Designing a nanobody against the RIMS2 C2 domain

The nanobody covers a set of strands and neighbouring loops on the C2 domain of human regulating synaptic membrane exocytosis protein 2. Leucine and methionine side chains lie there among charged residues, and one strand offers its backbone for hydrogen bonding. All structures and binding outcomes here are predicted by computation, not measured.

Target: LSGQLSIKLWFDKVGHQLIVTILGAKDLPSREDGRPRNPYVKIYFLPDRSDKNKRRTKTVKKTLEPKWNQTFIYSPVHRREFRERMLEITLWDQARVREEESEFLGEILIELETALLDDEPHWY

Starting nanobody: QLQLVESGGGLVQAGGSLRLSCTASGSALGMGWFRQGPGKEREFVAYIRVSGGVTYYADSVKGRFTISRDNAKNTLYLQMNSLKSEDTAVYYCAASTGYPLGFSVWGKGTRVTVSS

This is the structural model for those sequences.
Amino acid sequence: LSGQLSIKLWFDKVGHQLIVTILGAKDLPSREDGRPRNPYVKIYFLPDRSDKNKRRTKTVKKTLEPKWNQTFIYSPVHRREFRERMLEITLWDQARVREEESEFLGEILIELETALLDDEPHWY
Amino acid sequence: QLQLVESGGGLVQAGGSLRLSCTASGSALGMGWFRQGPGKEREFVAYIRVSGGVTYYADSVKGRFTISRDNAKNTLYLQMNSLKSEDTAVYYCAASTGYPLGFSVWGKGTRVTVSS
């Protein structure tokens, strides 16, 4: 995936918060059988992949242009951590049958050191 | 038309070492390794920024795995030491070729099996 996931990021230095908004996606490919997807997004705040740092959007059913508009907060986060931390943001299609495995659709890594922390939508 | 080809996977005993390679056919801004274990979701392993050589690792592999890149050969490496059974997975190479760091290009993967 490239340029298909719309995200806003900003850093509240006073509040020590990293604020991540997952807005939506566009131009998702349909499934092989031509049916639309059930998209959702996961976020990890690397290097820690424990459940406490995991965030997930709701699943939007039967769409190739999901809109989540969901905001997630990581706290505390300090500016000195930026050179060591990344956001791992992955896009998935939730399985419709008992197969239980979601299909991976794409991965984004955002280095905090160089991130666009301007609270404006950007496509990734 | 960037293409990524992994190699170096195989069977290794726990405690052993293995080195994965990924040859890229073109330019990338950053490259990484990801893996998917049996019955598990795909997960981040390591990333290297091409410019400057800054590296990042998942906690589960820190101190055991080393990501590196040979710029002249356009080849990404993952040195895996002190392997554990939980490292068993298909390992994928991925690259970001542009704006911003989204991974648009993926290899087909190389299988690593760690036996006890």

Numbering runs sequentially along each chain, without an antibody scheme. Target residues are labelled as such, and all others are the binder's. At the start, Phe44 and Tyr47 rest on target Met86 and Leu109, while Glu41, Glu43 and Arg49 form salt bridges with target Lys42, Arg49 and Glu111, respectively. Each trial alters the reference, the best design so far, and is compared with it.

1. Problem: Tyr99 has no steady target contact, and Ser104 grazes target Leu1 and Ser2. Rate Tyr99→Ser with Ser104→Ala as positive, negative or null for affinity. Solution: Null, most likely, by prediction, so the reference stays. Neither new residue makes a steady contact, and some packing shifts elsewhere. The old side chains probably contribute little in this setting.

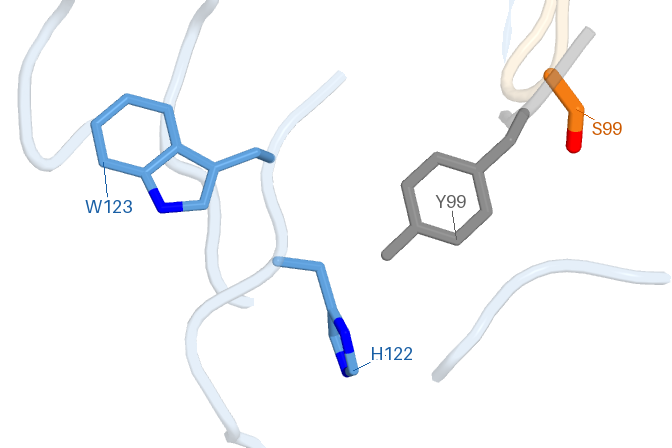
Tyr99→Ser near target His122 and Trp123, with the old side chain gray, the new one orange and target residues blue. Here and below, any dashes link polar atoms that lie close in one sampled model; the discussion ignores those that don't recur across predictions.

2. Problem: Gly52, Thr97 and Tyr99 lack steady contacts, and Ser104 brushes target Leu1 and Ser2. With Gly52→Asp, Thr97→Val, Tyr99→Arg and Ser104→Asp, is binding tightened or loosened? Solution: Greatly loosened, by the look of the prediction, and the changes are dropped. The binder cannot be placed reliably. Lost contacts do not explain this, though new charges or the loss of a flexible glycine might disturb the loops.

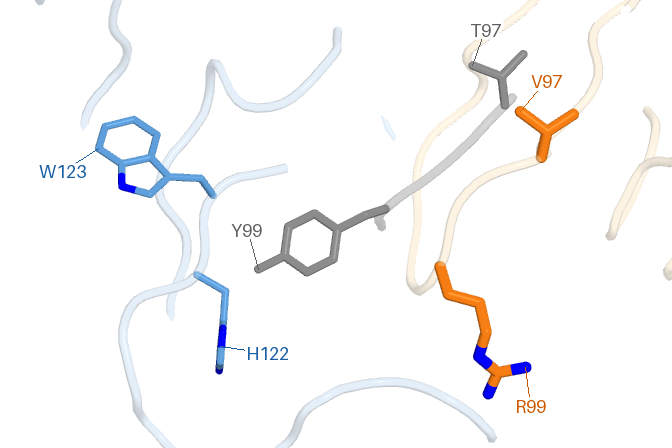
Tyr99→Arg and Thr97→Val, with target His122 and Trp123.

3. Problem: Pro100 rests on target Tyr124, Ser104 grazes target Leu1 and Ser2, and Gly52 and Tyr99 have no steady partner. Would Gly52→Asp, Tyr99→Arg, Pro100→Val and Ser104→Ala tighten or loosen the grip? Solution: Loosen it sharply, the prediction says, so the reference stands. No dependable complex emerges. Proline may shape the loop against target Tyr124, but Gly52→Asp, shared with trial 2, is also a suspect.

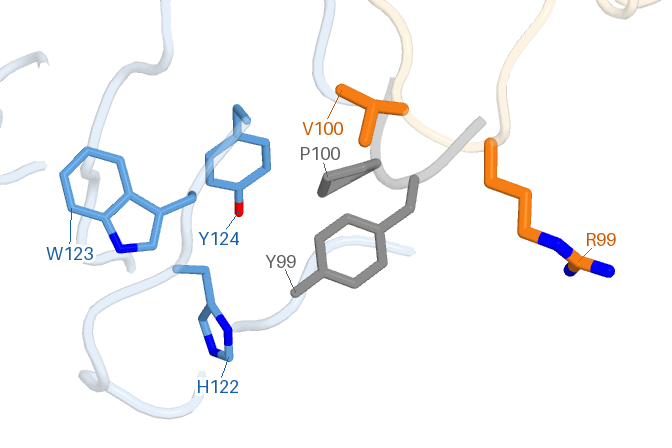
Pro100→Val and Tyr99→Arg, with target His122, Trp123 and Tyr124.

4. Problem: Tyr47 and Tyr56 together cover target Glu84, Met86, Leu109 and Glu111. Leu101 bonds backbone to backbone with target Leu109, as Phe103 does with target Leu1 and Glu107. What would you expect Tyr47→Arg, Tyr56→Arg, Leu101→Tyr and Phe103→Val to do to binding? Solution: Probably weaken it severely, as computed, and none is kept. The binder's position becomes uncertain. Charged arginines plausibly cover target Met86 less well than aromatic rings, although no change is tested alone.

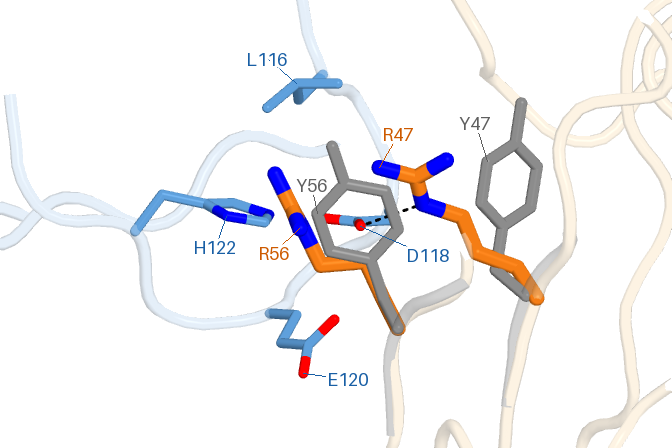
Tyr56→Arg and Tyr47→Arg, with the old binder overlaid on the new pose beside target Leu116, Asp118, Glu120 and His122.

5. Problem: Phe103 lies against target Leu109 and makes backbone bonds with target Leu1 and Glu107, while Ser104 skims target Leu1 and Ser2. Rate Phe103→Leu with Ser104→Asn as positive, negative or null. Solution: Strongly positive for predicted affinity, and this becomes the reference. Leu103 keeps those contacts and adds packing against target Glu107, while Asn104 settles on target Ser2. A smaller, aliphatic side chain may fit the strand better, and asparagine reaches farther than serine. Either could account for the gain.

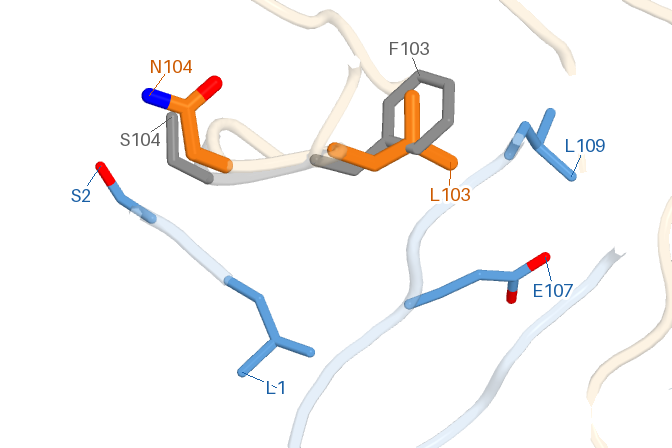
Phe103→Leu and Ser104→Asn, with target Leu1, Ser2, Glu107 and Leu109.

6. Problem: Gly98 has no steady contact, Tyr99 now meets target Leu116, Leu101 grazes target Ile108, Leu109 and Tyr124, and Leu103 covers target Glu107 and Leu109. With Gly98→Tyr, Tyr99→Arg, Leu101→Gln and Leu103→Met, is binding tightened or loosened? Solution: Tightened, in the model, and all four enter the reference. Tyr98 hydrogen bonds to the backbone of target Leu1 and leans on target Ser2. Gln101 pairs its backbone with target Leu109 and touches target Tyr124. Met103 preserves the leucine's contacts, and Arg99 has no steady partner. The gain may come from a better seating of the whole loop along the strand.

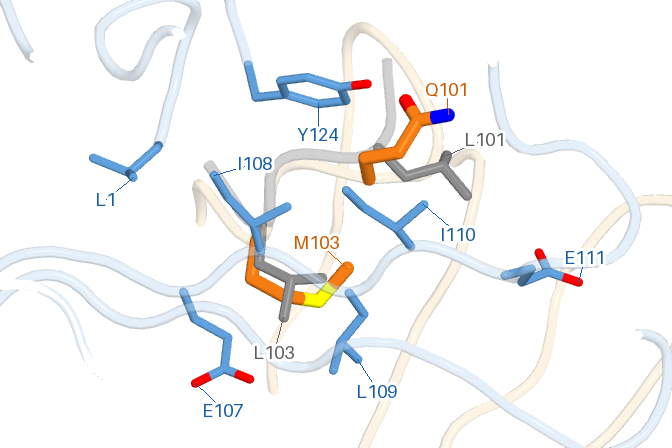
Leu103→Met and Leu101→Gln, with target Leu1, Glu107 through Glu111, and Tyr124.

7. Problem: Tyr98 bonds to target Leu1 and Gln101 to target Leu109. Gly102 brushes target Leu1 and Glu107, whose backbones pair with that of the binder's Met103. Would Tyr98→Met, Gln101→Ile, Gly102→Phe and Met103→Arg tighten or loosen the grip? Solution: Loosen it greatly, by prediction, leaving the reference unchanged. The backbone bond to target Leu109 passes from position 101 to Phe102, Arg103 leaves target Glu107 and bonds to target Leu1 and Gly3, and Met98 finds no steady contact. The loop appears to slip by a residue, and the packing of Ile101 against target Ile108, Ile110 and Tyr124 seems not to compensate.

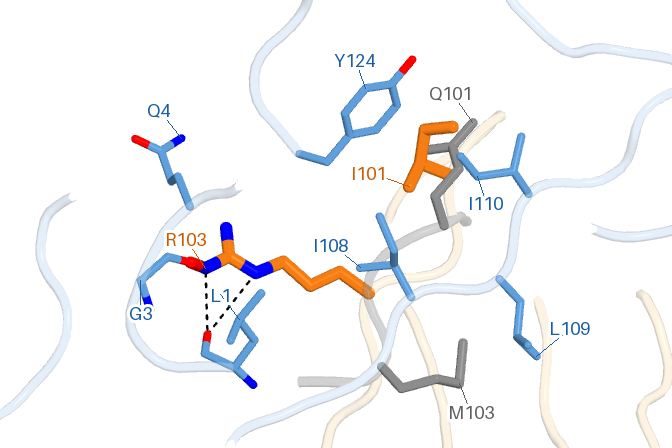
Met103→Arg and Gln101→Ile, with target Leu1, Gly3, Ile108, Leu109, Ile110 and Tyr124.

8. Problem: Binder Arg49 forms a salt bridge with target Glu111 and a hydrogen bond with target Thr114, while Tyr98 engages target Leu1 and Ser2. What should Arg49→Asn with Tyr98→Asn do to binding, if anything? Solution: Probably weaken it a great deal, according to the model, so both are discarded. No trustworthy placement results. Short, neutral asparagine cannot replace the salt bridge, which is a likely cause, though not an isolated one.

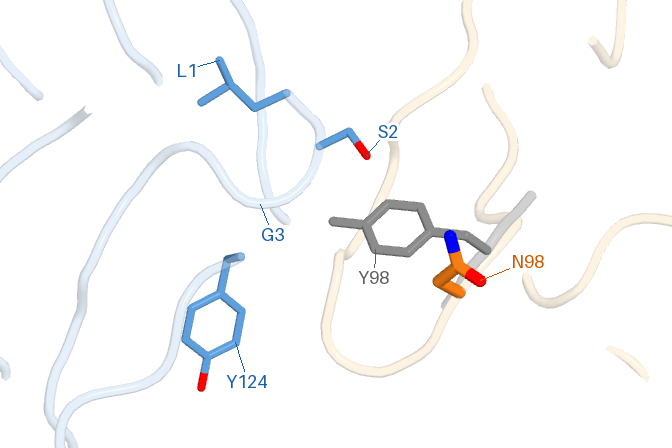
Tyr98→Asn, with target Leu1, Ser2, Gly3 and Tyr124.

9. Problem: Tyr98 contacts target Leu1 and Ser2, and Met103 lies across target Glu107 and Leu109. Rate Tyr98→Asp with Met103→Trp as positive, negative or null. Solution: Negative, most likely, for computed affinity, and the reference holds. The binder docks differently, with Asp98 hydrogen bonding to target His16 and His78, and Trp103 meeting target Gln17 and Ile73. Tryptophan may be too bulky for the methionine's place.

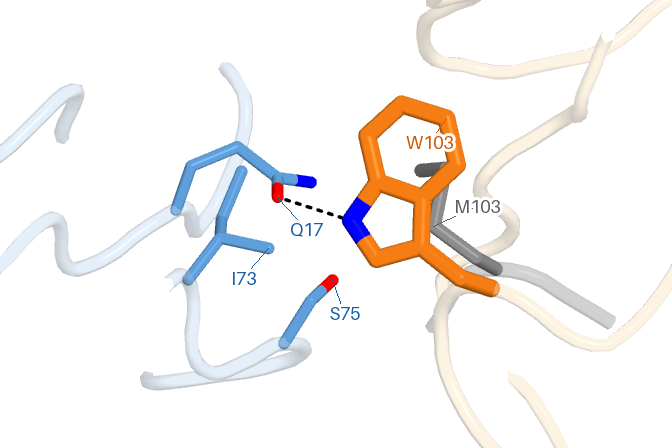
Met103→Trp, with the old binder overlaid on the new pose beside target Gln17, Ile73 and Ser75.

10. Problem: Arg99 lacks a steady contact, Gln101 and Met103 pair with the target strand at Leu109 and Glu107, and Asn104 grazes target Leu1. With Arg99→Glu, Gln101→Val, Met103→Asn and Asn104→Phe, is binding tightened or loosened? Solution: Much loosened, the computation suggests, and nothing carries forward. The complex is too uncertain to read. Polar asparagine at 103 would plausibly cover target Leu109 poorly, but the other changes may contribute.

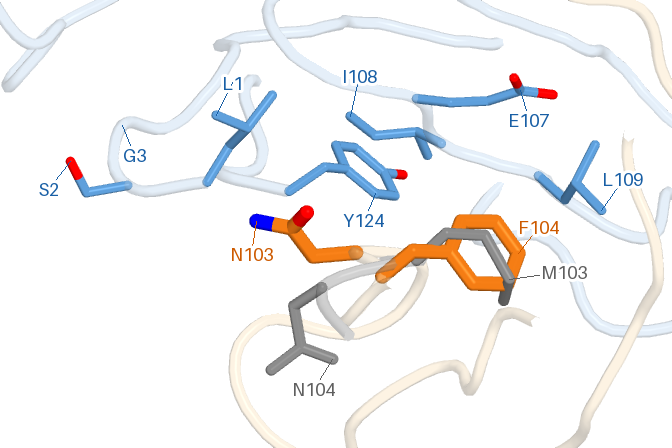
Met103→Asn and Asn104→Phe, with target Leu1 through Gly3, Glu107 through Leu109, and Tyr124.

11. Problem: Tyr47 covers target Met86 and Leu109, and binder Arg49 engages target Glu111 and Thr114. Would Tyr47→Val with Arg49→Gln tighten or loosen the grip? Solution: Loosen it markedly, as modelled, so the reference remains. The binder finds no convincing position. Valine lacks the ring's reach and glutamine lacks the charge, so hydrophobic cover and charge pairing probably suffer together.

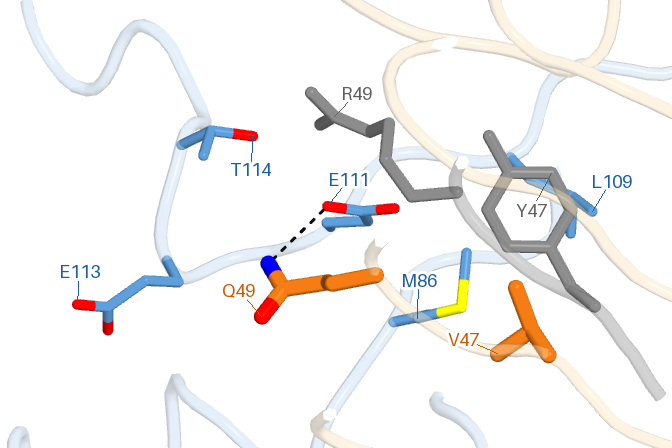
Arg49→Gln and Tyr47→Val, with target Met86, Leu109, Glu111, Glu113 and Thr114.

12. Problem: Tyr98 touches target Leu1 and Ser2, and Gln101 touches target Leu109 and Tyr124. What would you expect of binding after Tyr98→Gly and Gln101→Leu? Solution: A large predicted weakening, and both are set aside. No reliable arrangement is found. Both restored residues belong to the successful design of trial 5, so their value seems to depend on their neighbours, now Arg99 and Met103.

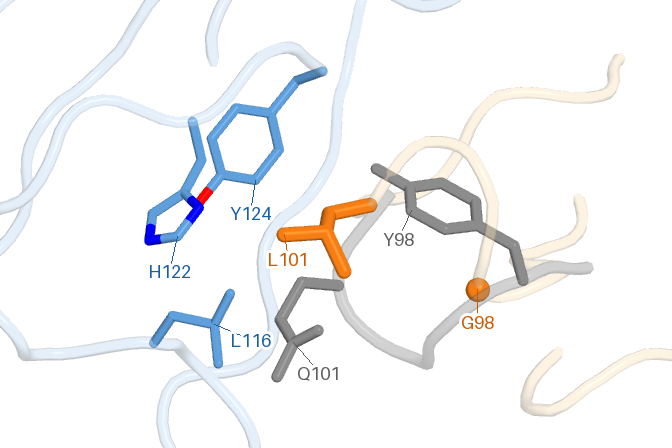
Gln101→Leu and Tyr98→Gly, with the old binder overlaid on the new pose beside target Leu116, His122 and Tyr124.

13. Problem: Tyr56 spans target Glu84, Arg85 and Met86 and hydrogen bonds to target Glu111. Tyr98 meets target Leu1 and Ser2, Arg99 has no steady partner, and Gly102 skims target Leu1 and Glu107. Rate Tyr56→Asn, Tyr98→Asp, Arg99→Tyr and Gly102→Thr together as positive, negative or null. Solution: Null, most likely, for predicted affinity, so the reference is retained. Asn56 touches only target Met86, Asp98 has no steady contact, and Glu43 loses its salt bridge to target Arg49. However, Tyr99 settles against target Ser2, Gly3, Trp123 and Tyr124, and Thr102 against target Ser2 and Tyr124. These gains may offset the losses.

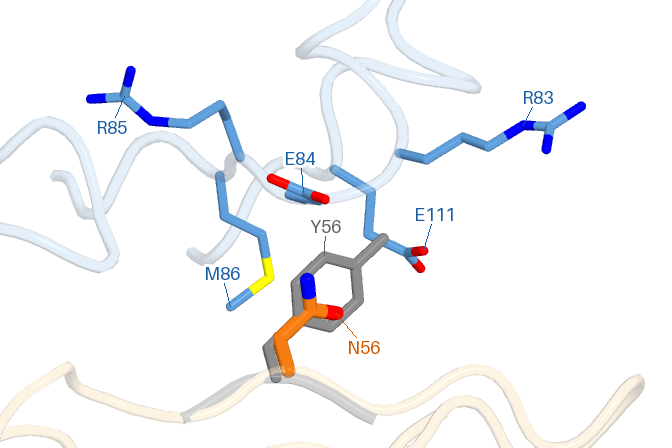
Tyr56→Asn, with target Arg83 through Met86 and Glu111.

14. Problem: Val54 just reaches target Glu111, and Thr97 has no steady contact. With Val54→Thr and Thr97→Glu, is binding tightened or loosened? Solution: Slightly tightened, by the look of the prediction, and this becomes the reference. Neither new residue touches the target steadily, so their contacts do not explain the gain. More polar side chains may simply suit these positions.

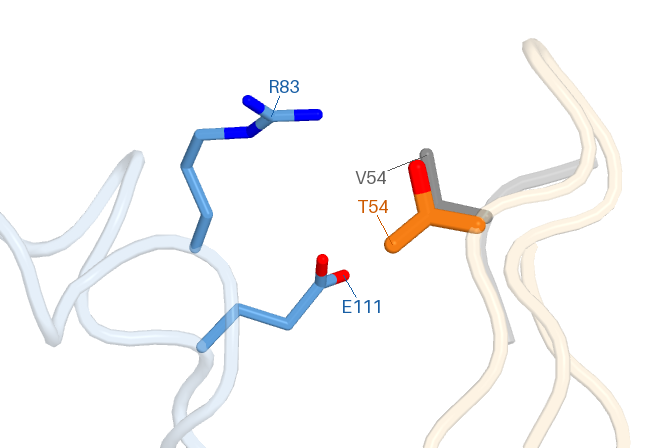
Val54→Thr, with target Arg83 and Glu111.

15. Problem: Arg99 now hydrogen bonds to target Ser2 and the backbone of target Trp123, while Asn104 brushes target Leu1. Would Arg99→Gln with Asn104→Ile tighten or loosen the grip? Solution: Loosen it considerably, in the computation, and neither is adopted. The docking becomes doubtful. Glutamine may fall short of arginine's partners, but earlier designs tolerate other residues at 99, so branched, nonpolar Ile104 may matter as much.

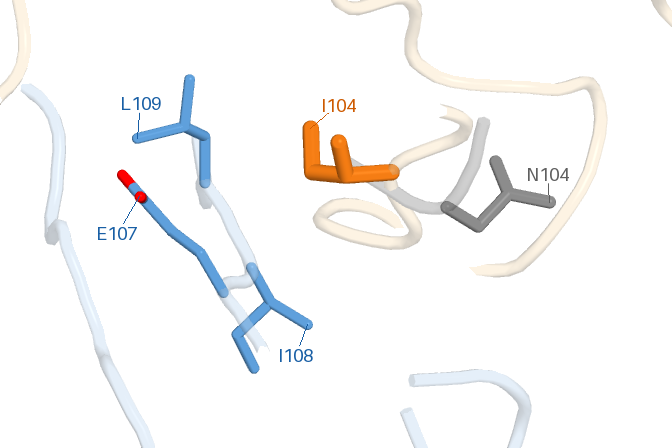
Asn104→Ile, with the old binder overlaid on the new pose beside target Glu107, Ile108 and Leu109.

16. Problem: Gln101 bonds to the backbone of target Leu109 and nestles against target Leu109, Ile110 and Tyr124. Met103 covers target Glu107 and Leu109. What should Gln101→Leu with Met103→Leu do to binding? Solution: Probably weaken it greatly, by prediction, so the reference stands. Leu103 retains the methionine's contacts, but Leu101 loses the backbone bond and only grazes the target. Arg99 also releases target Trp123, although binder Arg49 gains a salt bridge to target Glu113. Position 101 is the likelier cause. Leucine makes that backbone bond in the starting design, so glutamine's advantage may lie in positioning this particular loop.

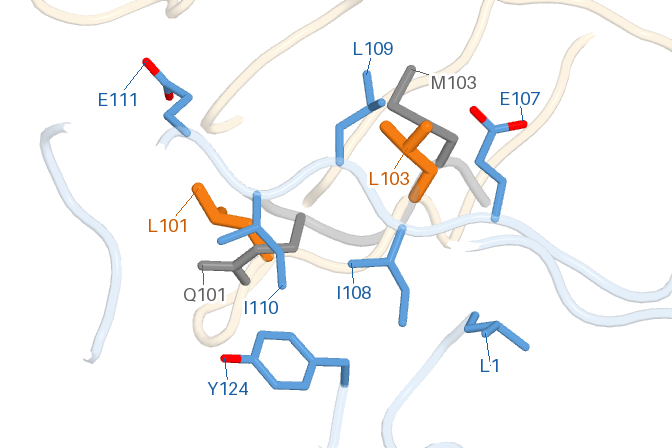
Met103→Leu and Gln101→Leu, with target Leu1, Glu107 through Glu111, and Tyr124.

17. Problem: Tyr98 has no steady contact in this reference, and Met103 rests on target Glu107 and Leu109. Rate Tyr98→Gln with Met103→Tyr as positive, negative or null. Solution: Strongly negative for modelled affinity, and the pair is dropped. No credible complex forms. Since phenylalanine is accommodated at 103 in the starting design, the trouble may be tyrosine's hydroxyl or a ring's fit in the altered loop. An indirect effect from 98 is also possible.

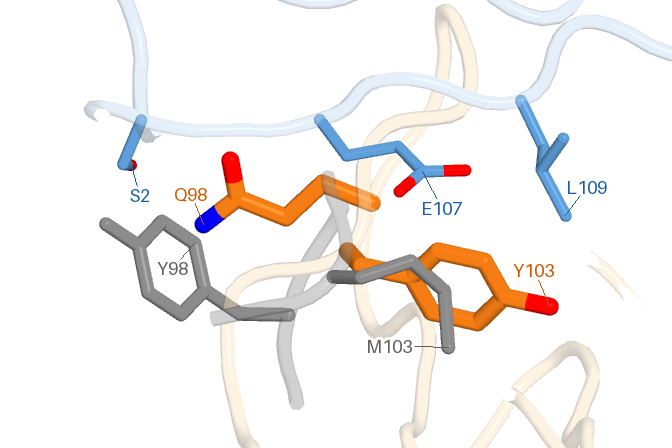
Met103→Tyr and Tyr98→Gln, with target Ser2, Glu107 and Leu109.

18. Problem: Tyr47 lies on target Met86, Leu109 and Glu111, and Gln101 on target Leu109, Ile110 and Tyr124. With Tyr47→Ile and Gln101→Met, is binding tightened or loosened? Solution: Substantially loosened, the model indicates, and the reference is kept. The binder's placement is unreliable. Both changes border target Leu109, which suggests that hydrophobic character there is insufficient without a matching shape.

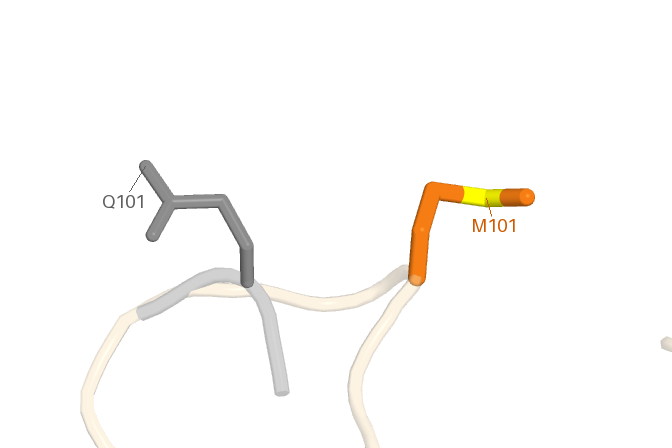
Gln101→Met, with the old binder overlaid on the new pose and no target residue near enough to draw.

19. Problem: Binder Arg49 pairs with target Glu111, and Met103 covers target Glu107 and Leu109. Would Arg49→Lys with Met103→Asn tighten or loosen the grip? Solution: Loosen it greatly, as predicted, so neither is kept. No dependable pose emerges. Lysine preserves the charge but lacks arginine's broad hydrogen-bonding group. Asn103 also appears in trial 10, however, and could explain the loss alone.

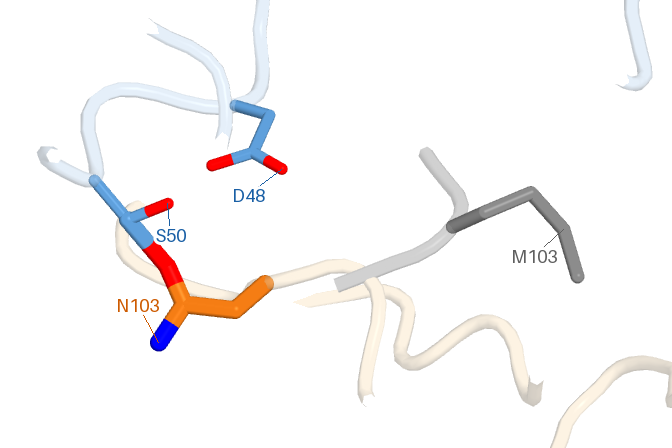
Met103→Asn, with the old binder overlaid on the new pose beside target Asp48 and Ser50.

The best design overall comes from trial 14: QLQLVESGGGLVQAGGSLRLSCTASGSALGMGWFRQGPGKEREFVAYIRVSGGTTYYADSVKGRFTISRDNAKNTLYLQMNSLKSEDTAVYYCAASEYRPQGMNVWGKGTRVTVSS

It carries Val54→Thr, Thr97→Glu, Gly98→Tyr, Tyr99→Arg, Leu101→Gln, Phe103→Met and Ser104→Asn. Its interface is modelled with confidence, and it is predicted to bind far better than the starting nanobody.

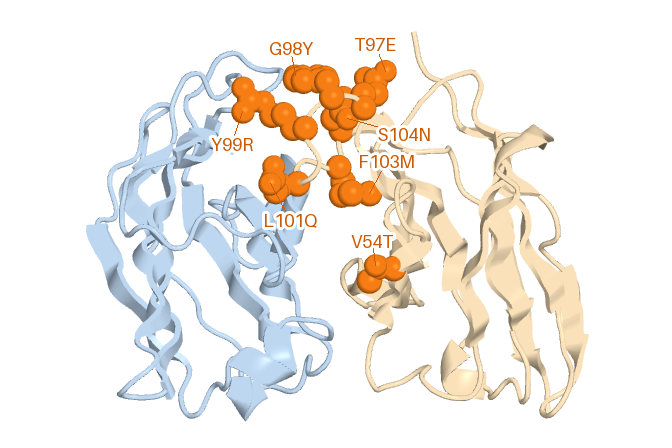
The whole final complex, with the target pale blue, the binder pale orange and side chains that differ from the start as orange spheres.

The predictions favor a binder loop that pairs its backbone with target Glu107 and Leu109. In the best loop, Gln101 also reaches target Ile110 and Tyr124, and Arg99 hydrogen bonds to target Ser2 and Trp123. Position 103 does best with a flexible hydrophobic side chain, methionine or leucine, and every improved design has asparagine at 104.

Beside this loop, the predictions favor aromatic Tyr47 over target Met86 and Leu109, and binder Arg49 opposite target Glu111. Tyr56 adds broad contact but seems replaceable when packing is gained elsewhere. Phe44, Trp106 and the salt bridges of Glu41 and Glu43 also belong to the interface, though no trial changes those residues.

The predictions argue against replacing Tyr47 or binder Arg49, exchanging Gln101 for a hydrophobic residue in this loop, or putting valine, asparagine, arginine, tyrosine or tryptophan at 103. Because the changes always come in groups, each of these preferences remains an inference.